# A minibinder against a ParB/RepB/Spo0J family partition protein

Target, from Actinomycetes (possibly a single domain): MSARMWSSGEQAEPAGDTSAPNGDRGVAQDAAVAVPVASLLPGDSPRLAGVDPDHVQLLAALPRLPPVLVHRGTMRVVDGMHRLHAARLRGETTLPATFFDGDEKEAFLRAVERNLADGLPLSLHDREAAAVRILAAYRQWSDRAVATAAGLSPTTVGAIRRRFFVPAEGA

Starting binder, 67 residues: QSGSEAAQEADALTQLEKYVAAEGFEMSEGELARLKRHFLKQYRKFKRDNPNSGDTNAEIVFRLLHP

In silico complex, binder last:
Amino acid sequence: MSARMWSSGEQAEPAGDTSAPNGDRGVAQDAAVAVPVASLLPGDSPRLAGVDPDHVQLLAALPRLPPVLVHRGTMRVVDGMHRLHAARLRGETTLPATFFDGDEKEAFLRAVERNLADGLPLSLHDREAAAVRILAAYRQWSDRAVATAAGLSPTTVGAIRRRFFVPAEGA
Amino acid sequence: QSGSEAAQEADALTQLEKYVAAEGFEMSEGELARLKRHFLKQYRKFKRDNPNSGDTNAEIVFRLLHP
Repeated sequence: MSARMWSSGEQAEPAGDTSAPNGDRGVAQDAAVAVPVASLLPGDSPRLAGVDPDHVQLLAALPRLPPVLVHRGTMRVVDGMHRLHAARLRGETTLPATFFDGDEKEAFLRAVERNLADGLPLSLHDREAAAVRILAAYRQWSDRAVATAAGLSPTTVGAIRRRFFVPAEGA
Repeated sequence: QSGSEAAQEADALTQLEKYVAAEGFEMSEGELARLKRHFLKQYRKFKRDNPNSGDTNAEIVFRLLHP
């Protein structure tokens, strides 16, 4: 378990192989459950441009969608906004979901992690904006820990920290 | 034509078909053709936007179907 990267209280550690289709069996909500599409709220996405409509069309062509990850406390989608939009386009009333039980800061960090490990890559601009938010939420994290979380170099994180969180020269 | 680009797209479609089979999706020829058409559009965008990614075509299929 990396103390620098948030880990859940039920303690699924960051796994090395989150890109594989078979997933991590250790999450607290092992089986997906069907949830009403109407109950799902848009998440605080690290993807500033939102969903790609052409990508939504691709997903809508699948017979079955992979489960989305939902923050239980807010019902906001942590991972799978394109899948939510595809379900709506198809007129589905339910969507399979698994749940994340951390707080809202942890939910954002998990959303960034999921987008870096799987799915569509985040742009440099998206990753830089995510780093600013991670630094604001986790002020004590090293540049290296933030860099790992946001998919940036430690040098880039150091520059962001100096620009937004440390006074220029000699503060 | 560049044999590498055409070969890469053909391989990516093969990986998509393997994904469909592994998931147990039962699709008509028309449904599969539609899926392939949408997939190639997004595959080409992915390659254009990420020209130096280390992803295999199997990994790209997974990424594109799990956003």

The target site comprises a helix bearing Asp54, His55 and Leu58, the following loop from Leu62 to Pro66, and a stretch from Asn115 to Pro121, with Arg83 nearby. The binder meets it mainly through helices 2 and 3 and adjoining loops.

Every verdict on binding comes from a prediction, and the structures too are computed rather than measured. Each variant is compared with the parent, the best design so far. All changes are in the binder, and the target's residues are marked as such.

## Helix 2 and the C-terminal end

Q: With p.Gln42Met + p.Leu64Phe, is the binder predicted to hold the target any differently?

A: Yes, it holds on better in the model and becomes the parent. In helix 2, Met42 gives up glutamine's hydrogen bonds to target Asp52 and His55 but reaches target Leu120. In helix 3, Phe64 shifts its packing from target His55 to Leu58, Gly119 and Leu120. Covering these leucines probably helps, though neither change is isolated.

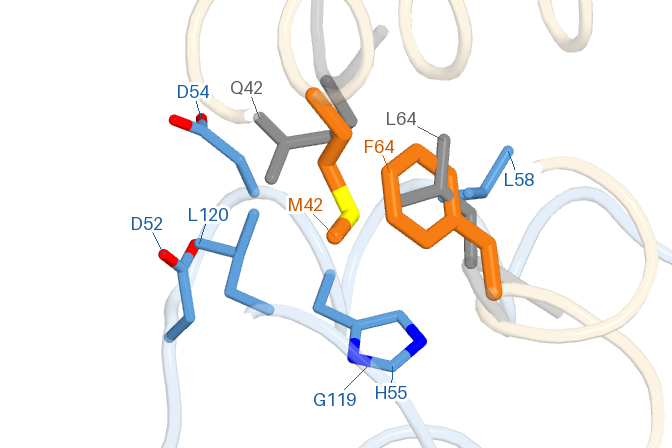
Changes p.Gln42Met + p.Leu64Phe near target His55, Leu58 and Leu120, with old side chains gray, new ones orange and target residues blue. Only one of the repeated predictions is pictured each time, with dashes for its possible hydrogen bonds; the text counts only contacts that most of the models share.

Q: Does p.Met42Gln + p.Pro67Ala give the target a stronger predicted partner?

A: No, a roughly equivalent one, so the parent stays. Gln42 regains its hydrogen bonds and loses target Leu120. Terminal Ala67 replaces packing against target Pro66 and Arg83 with a backbone hydrogen bond to the latter. Gains and losses may cancel.

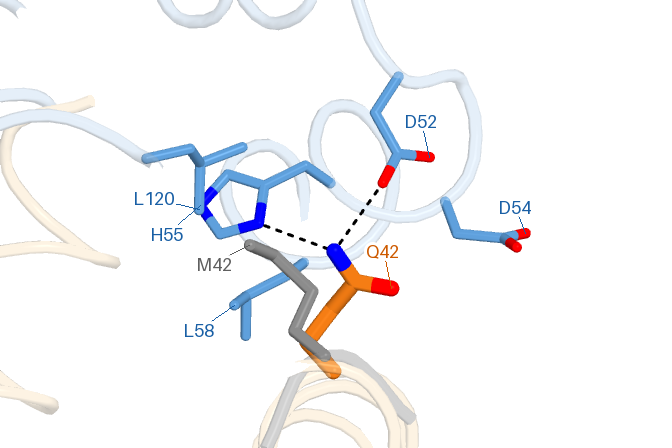
Change p.Met42Gln near target Asp52, His55 and Leu120.

Q: How is p.Lys45Tyr + p.Phe64Asn + p.Leu65Ile + p.His66Lys expected to affect binding?

A: Very unfavourably: predicted binding suffers greatly, and the parent stays. Tyr45 forfeits salt bridges to target Asp52 and Asp54, polar Asn64 loses phenylalanine's packing, and Ile65 no longer reaches target Leu58. Position 66 only grazes the target either way. Losing charge pairing and hydrophobic cover together plausibly explains the drop.

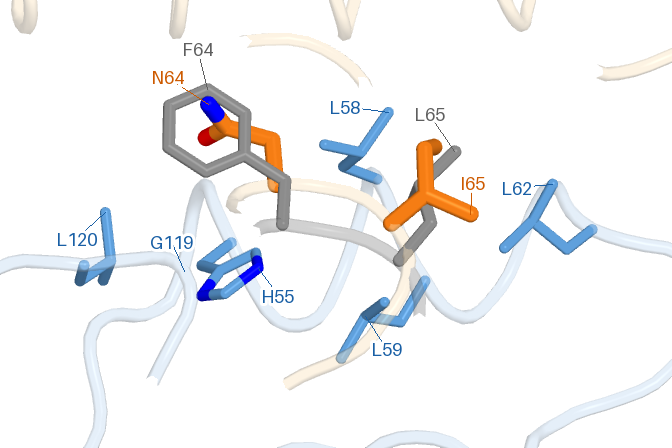
Changes p.Phe64Asn + p.Leu65Ile near target Leu58, Leu62 and Leu120.

Q: Could p.Phe25Tyr + p.Leu35Phe + p.Lys45Arg + p.Pro67His boost predicted affinity?

A: No, it likely reduces binding and is dropped. Positions 25, 35 and 45 keep their partners, and Tyr25 adds a hydrogen bond to the backbone of target Arg64. His67 leaves target Pro66 and Arg83 to hydrogen-bond with target Arg47, Asp79 and Asn115. Meanwhile binder Met42 loses target Asp54 and Leu58, and binder Arg63 loses target Leu116, so the new bonds may come at the expense of fit elsewhere.

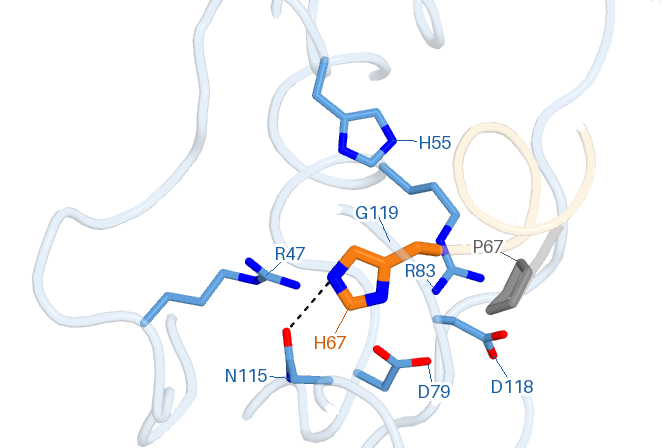
Change p.Pro67His near target Arg47, Asp79 and Asn115, with the old binder laid onto the new pose.

## Helix 3 and its surroundings

Q: Is p.Arg63Lys + p.Pro67Ala predicted to enhance affinity, reduce it or be neutral?

A: It is modelled as affinity-reducing, and the parent stays. Arg63 in helix 3 hydrogen-bonds to the backbone of target Leu116, Ala117 and Gly119, whereas Lys63 merely rests against target Asp118. Ala67 behaves as before. Charge alone seems insufficient, perhaps because lysine lacks arginine's broad array of hydrogen-bond donors.

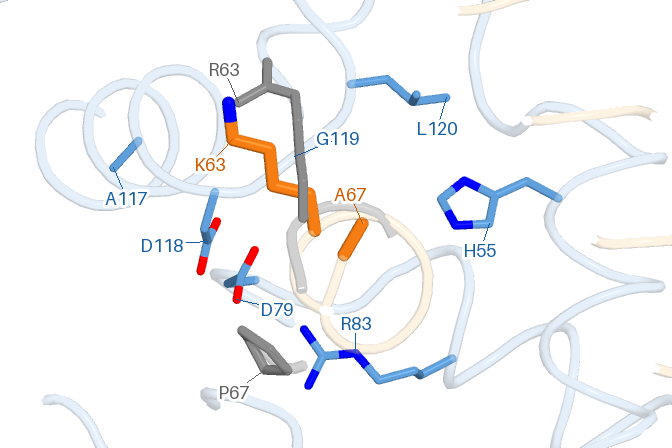
Changes p.Arg63Lys + p.Pro67Ala near target Arg83, Ala117, Asp118 and Gly119.

Q: Is p.Thr56Ser + p.Pro67Ala tolerated without loss of predicted affinity?

A: No, computed affinity falls, and the parent stays. Loop position 56 has no steady target contact in either form, and Ala67 again bonds to target Arg83. Binder Phe46 loses target Leu120 and binder Arg63 loses target Leu116, but the contacts do not show which change is responsible.

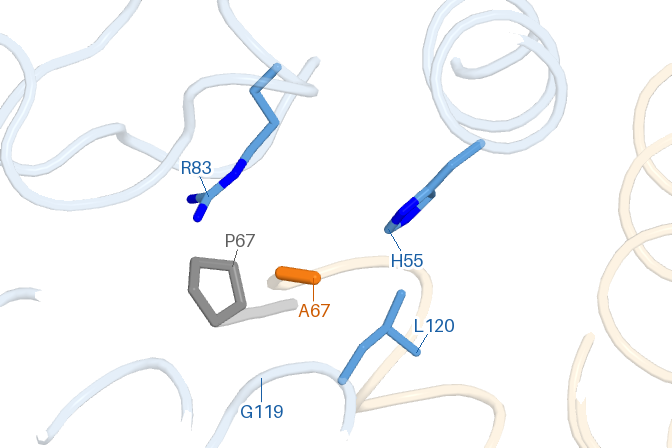
Change p.Pro67Ala near target His55 and Arg83, with the old binder laid onto the new pose.

Q: If we swap in p.His38Leu + p.Met42Ala + p.Phe64Leu + p.Pro67Ala, does the modelled grip differ?

A: Not really; it is predicted to be much as before, and the parent stays. Leu38 keeps target Gln57 and Leu58, small Ala42 makes only glancing contact, and Leu64 retreats to target His55. Ala67 now packs against target His55 and Leu120, possibly compensating for the smaller side chains.

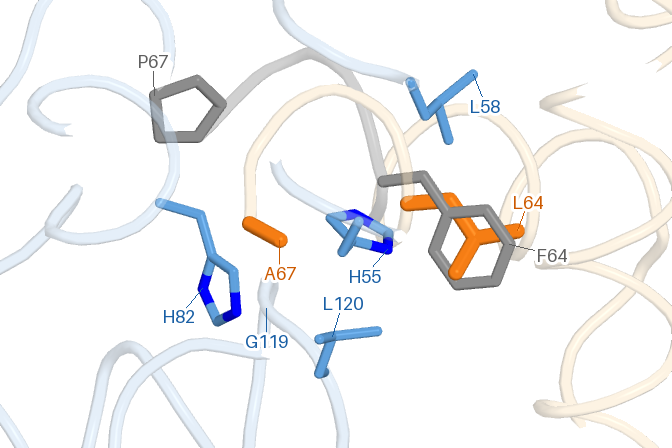
Changes p.Phe64Leu + p.Pro67Ala near target His55 and Leu120, with the old binder laid onto the new pose.

Q: Would p.Asp49Glu + p.Phe62Arg + p.Phe64Leu + p.Leu65Met make a stronger partner in the model?

A: Yes, a stronger predicted partner, and all four changes pass into the new parent. Where Phe62 had no steady contact, Arg62 forms a salt bridge with target Asp118 and a hydrogen bond to the backbone of target Ala117. Leu64 retains target Leu120, Met65 retains target Leu58 and Leu62, and Glu49 just brushes target Leu120. The new charge pair is a plausible contributor, though not isolated.

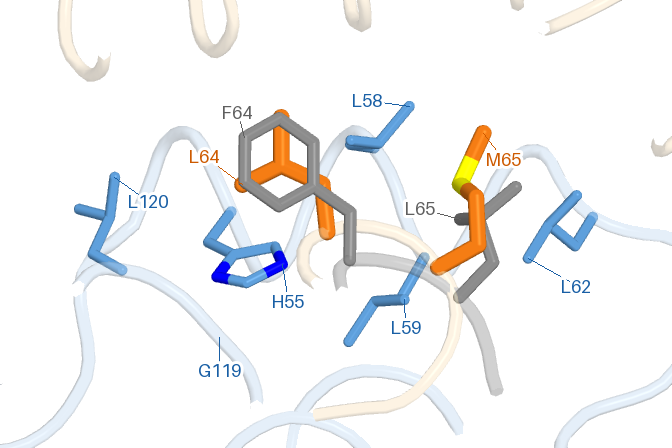
Changes p.Phe64Leu + p.Leu65Met near target Leu58, Leu62 and Leu120.

## The charged side chains of helix 2

Q: What is the predicted effect of p.Arg34Glu + p.Lys41Arg?

A: Neutral: modelled binding is essentially unaltered, and the parent stays. Glu34 loses arginine's faint contacts with target Gln57, Ala60 and Ala61. Arg41 still lies against target Asp54 but lacks lysine's salt bridge, suggesting that this bridge is dispensable.

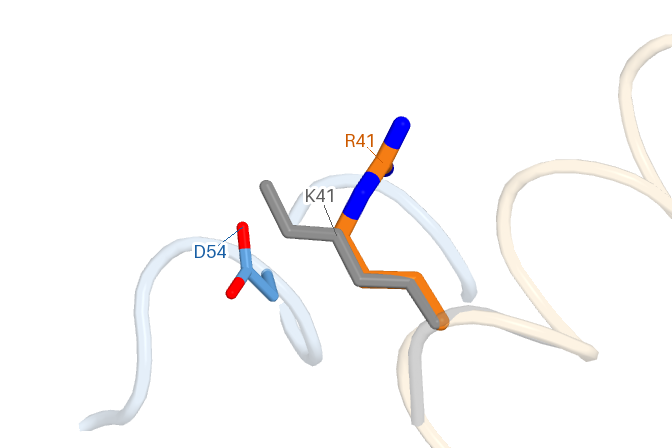
Change p.Lys41Arg beside target Asp54.

## The C-terminal stretch

Q: Might p.Arg63Phe + p.Pro67Glu raise computed affinity?

A: No, it likely reduces binding sharply and is dropped. Phe63 rests on target Gly119 without any of arginine's hydrogen bonds. Glu67 gains a salt bridge to target Arg47 but loses the bond to target Arg83. An aromatic ring probably cannot satisfy the backbone groups that arginine engaged.

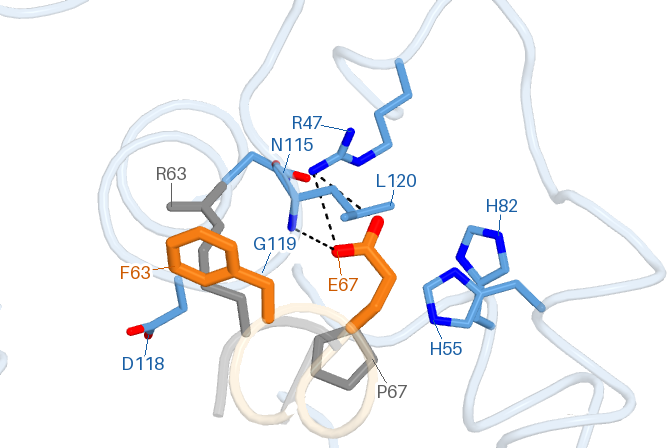
Changes p.Arg63Phe + p.Pro67Glu near target Arg47, His55 and Gly119.

Q: Would the model class p.Arg62Phe + p.Met65Leu as enhancing, reducing or neutral?

A: As affinity-reducing, so the parent stays. Leu65 touches the same target leucines as methionine, while Phe62 loses target Ala117 and Asp118. Neighbouring binder Arg63 also loses its bonds to target Leu116 and Ala117. This points to position 62 as the likelier cause.

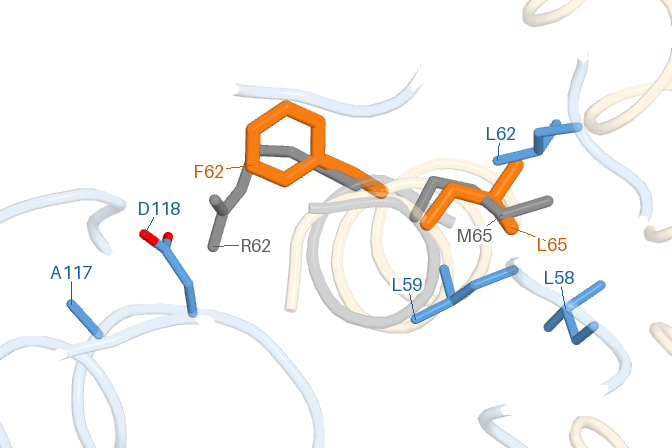
Changes p.Arg62Phe + p.Met65Leu near target Leu58, Leu62, Ala117 and Asp118.

Q: Does predicted affinity withstand p.Arg62Ile + p.His66Phe?

A: No, it declines in the model, and the parent stays. Phe66 keeps target Pro66 and adds a backbone hydrogen bond with target Gly119, but Ile62 has no steady partner. Again, a hydrophobic side chain seems a poor substitute for arginine opposite target Asp118.

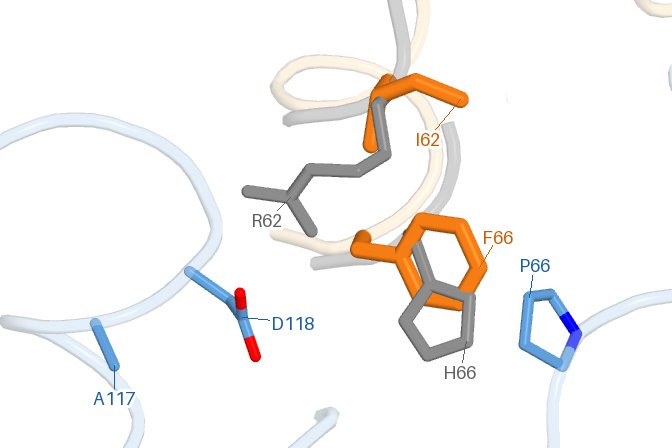
Changes p.Arg62Ile + p.His66Phe near target Pro66, Ala117 and Asp118.

## Around target Leu120 and Pro121

Q: With p.Ala12Gly + p.Met42Gln, does the predicted hold on the target shift?

A: Yes, the modelled hold loosens, and the parent stays. Gln42 again trades target Leu120 for hydrogen bonds, and binder Lys45 loses its bridge to target Asp54. Position 12 makes no steady contact, but glycine may destabilise helix 1. Since Gln42 also appeared in a neutral variant, it cannot simply take the blame.

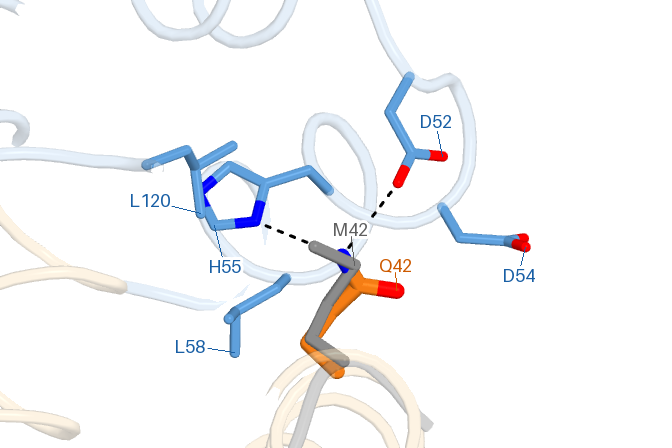
Change p.Met42Gln near target Asp52, His55 and Leu120.

Q: Is p.Lys41Pro + p.Phe46Trp + p.Glu49Thr + p.Arg63Leu expected to yield a stronger partner?

A: No, a far weaker predicted one, which is dropped. Pro41 loses target Asp54, Trp46 loses target Pro121, and Thr49 stays marginal. Leu63 keeps only the backbone-to-backbone bond with target Gly119 and packing on target Asp118. Proline may also distort helix 2, compounding the loss of arginine's bonds.

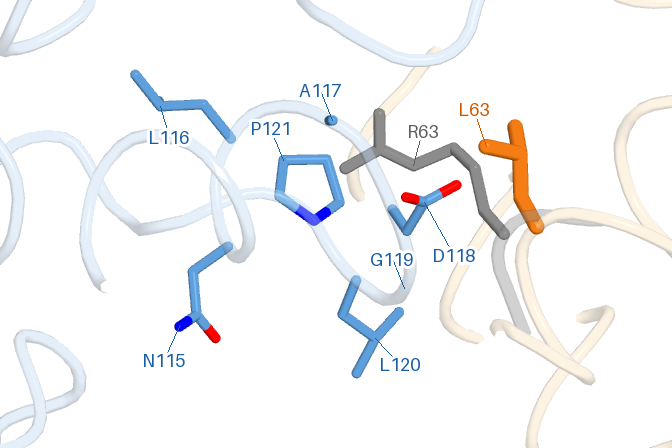
Change p.Arg63Leu beside target Asn115 to Pro121.

Q: How does p.Asn50Tyr + p.Arg63Ile affect modelled binding?

A: Unfavourably: predicted binding suffers, and the parent stays. Loop residue Tyr50 keeps target Pro121 and adds a hydrogen bond to its backbone. Ile63 packs against target Gly119 and Leu120 but makes none of arginine's hydrogen bonds, probably the greater loss.

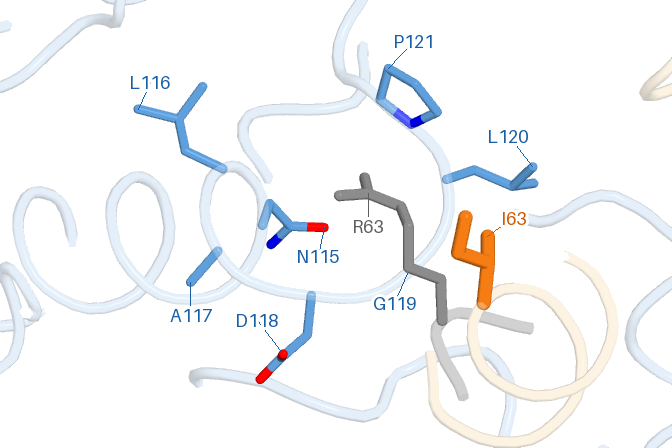
Change p.Arg63Ile beside target Asn115 to Pro121.

Q: Could p.Glu23Ser + p.Phe46Asn + p.Arg63Tyr + p.Pro67Leu strengthen predicted binding?

A: No, it likely weakens binding greatly and is dropped. Ser23 loses the backbone bond to target Arg64, and polar Asn46 abandons target Leu120 and Pro121. Tyr63 retains only target Pro121, while Leu67 leaves target His55, Leu59 and Arg83. The damage is probably cumulative.

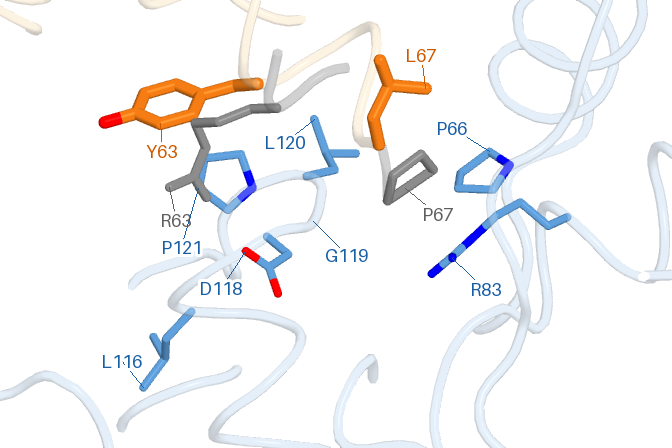
Changes p.Arg63Tyr + p.Pro67Leu near target Arg83, Asp118 and Pro121.

## The resulting interface

The best design overall carries p.Gln42Met + p.Asp49Glu + p.Phe62Arg + p.Leu65Met relative to the start. It is predicted to bind far better, with a confidently modelled interface.

Its sequence: QSGSEAAQEADALTQLEKYVAAEGFEMSEGELARLKRHFLKMYRKFKRENPNSGDTNAEIVRRLMHP

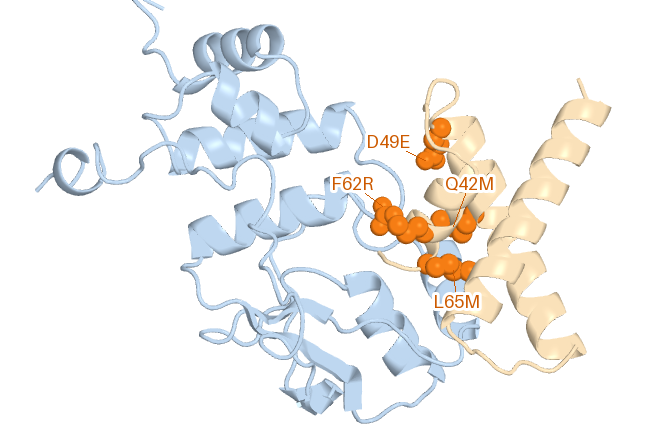
The whole final complex, with the target pale blue, the binder pale orange and side chains differing from the start as orange spheres.

The predictions favor arginine at binder positions 62 and 63, the first pairing with target Asp118 and the second bonding to the backbone of target Leu116, Ala117 and Gly119. Every variant replacing either arginine fares worse, though always alongside other changes.

They also favor hydrophobic cover for target Leu58, Leu62, Leu120 and Pro121, supplied by binder Phe25, Leu35, Met42, Phe46, Met65 and leucine or phenylalanine at 64. A positive side chain at binder position 45 suits target Asp52 and Asp54, and Pro67 remains a reasonable terminus.

The predictions argue against hydrophobic side chains at 62 or 63, lysine at 63 and, more tentatively, asparagine at 46 or 64 and proline or glycine within the helices.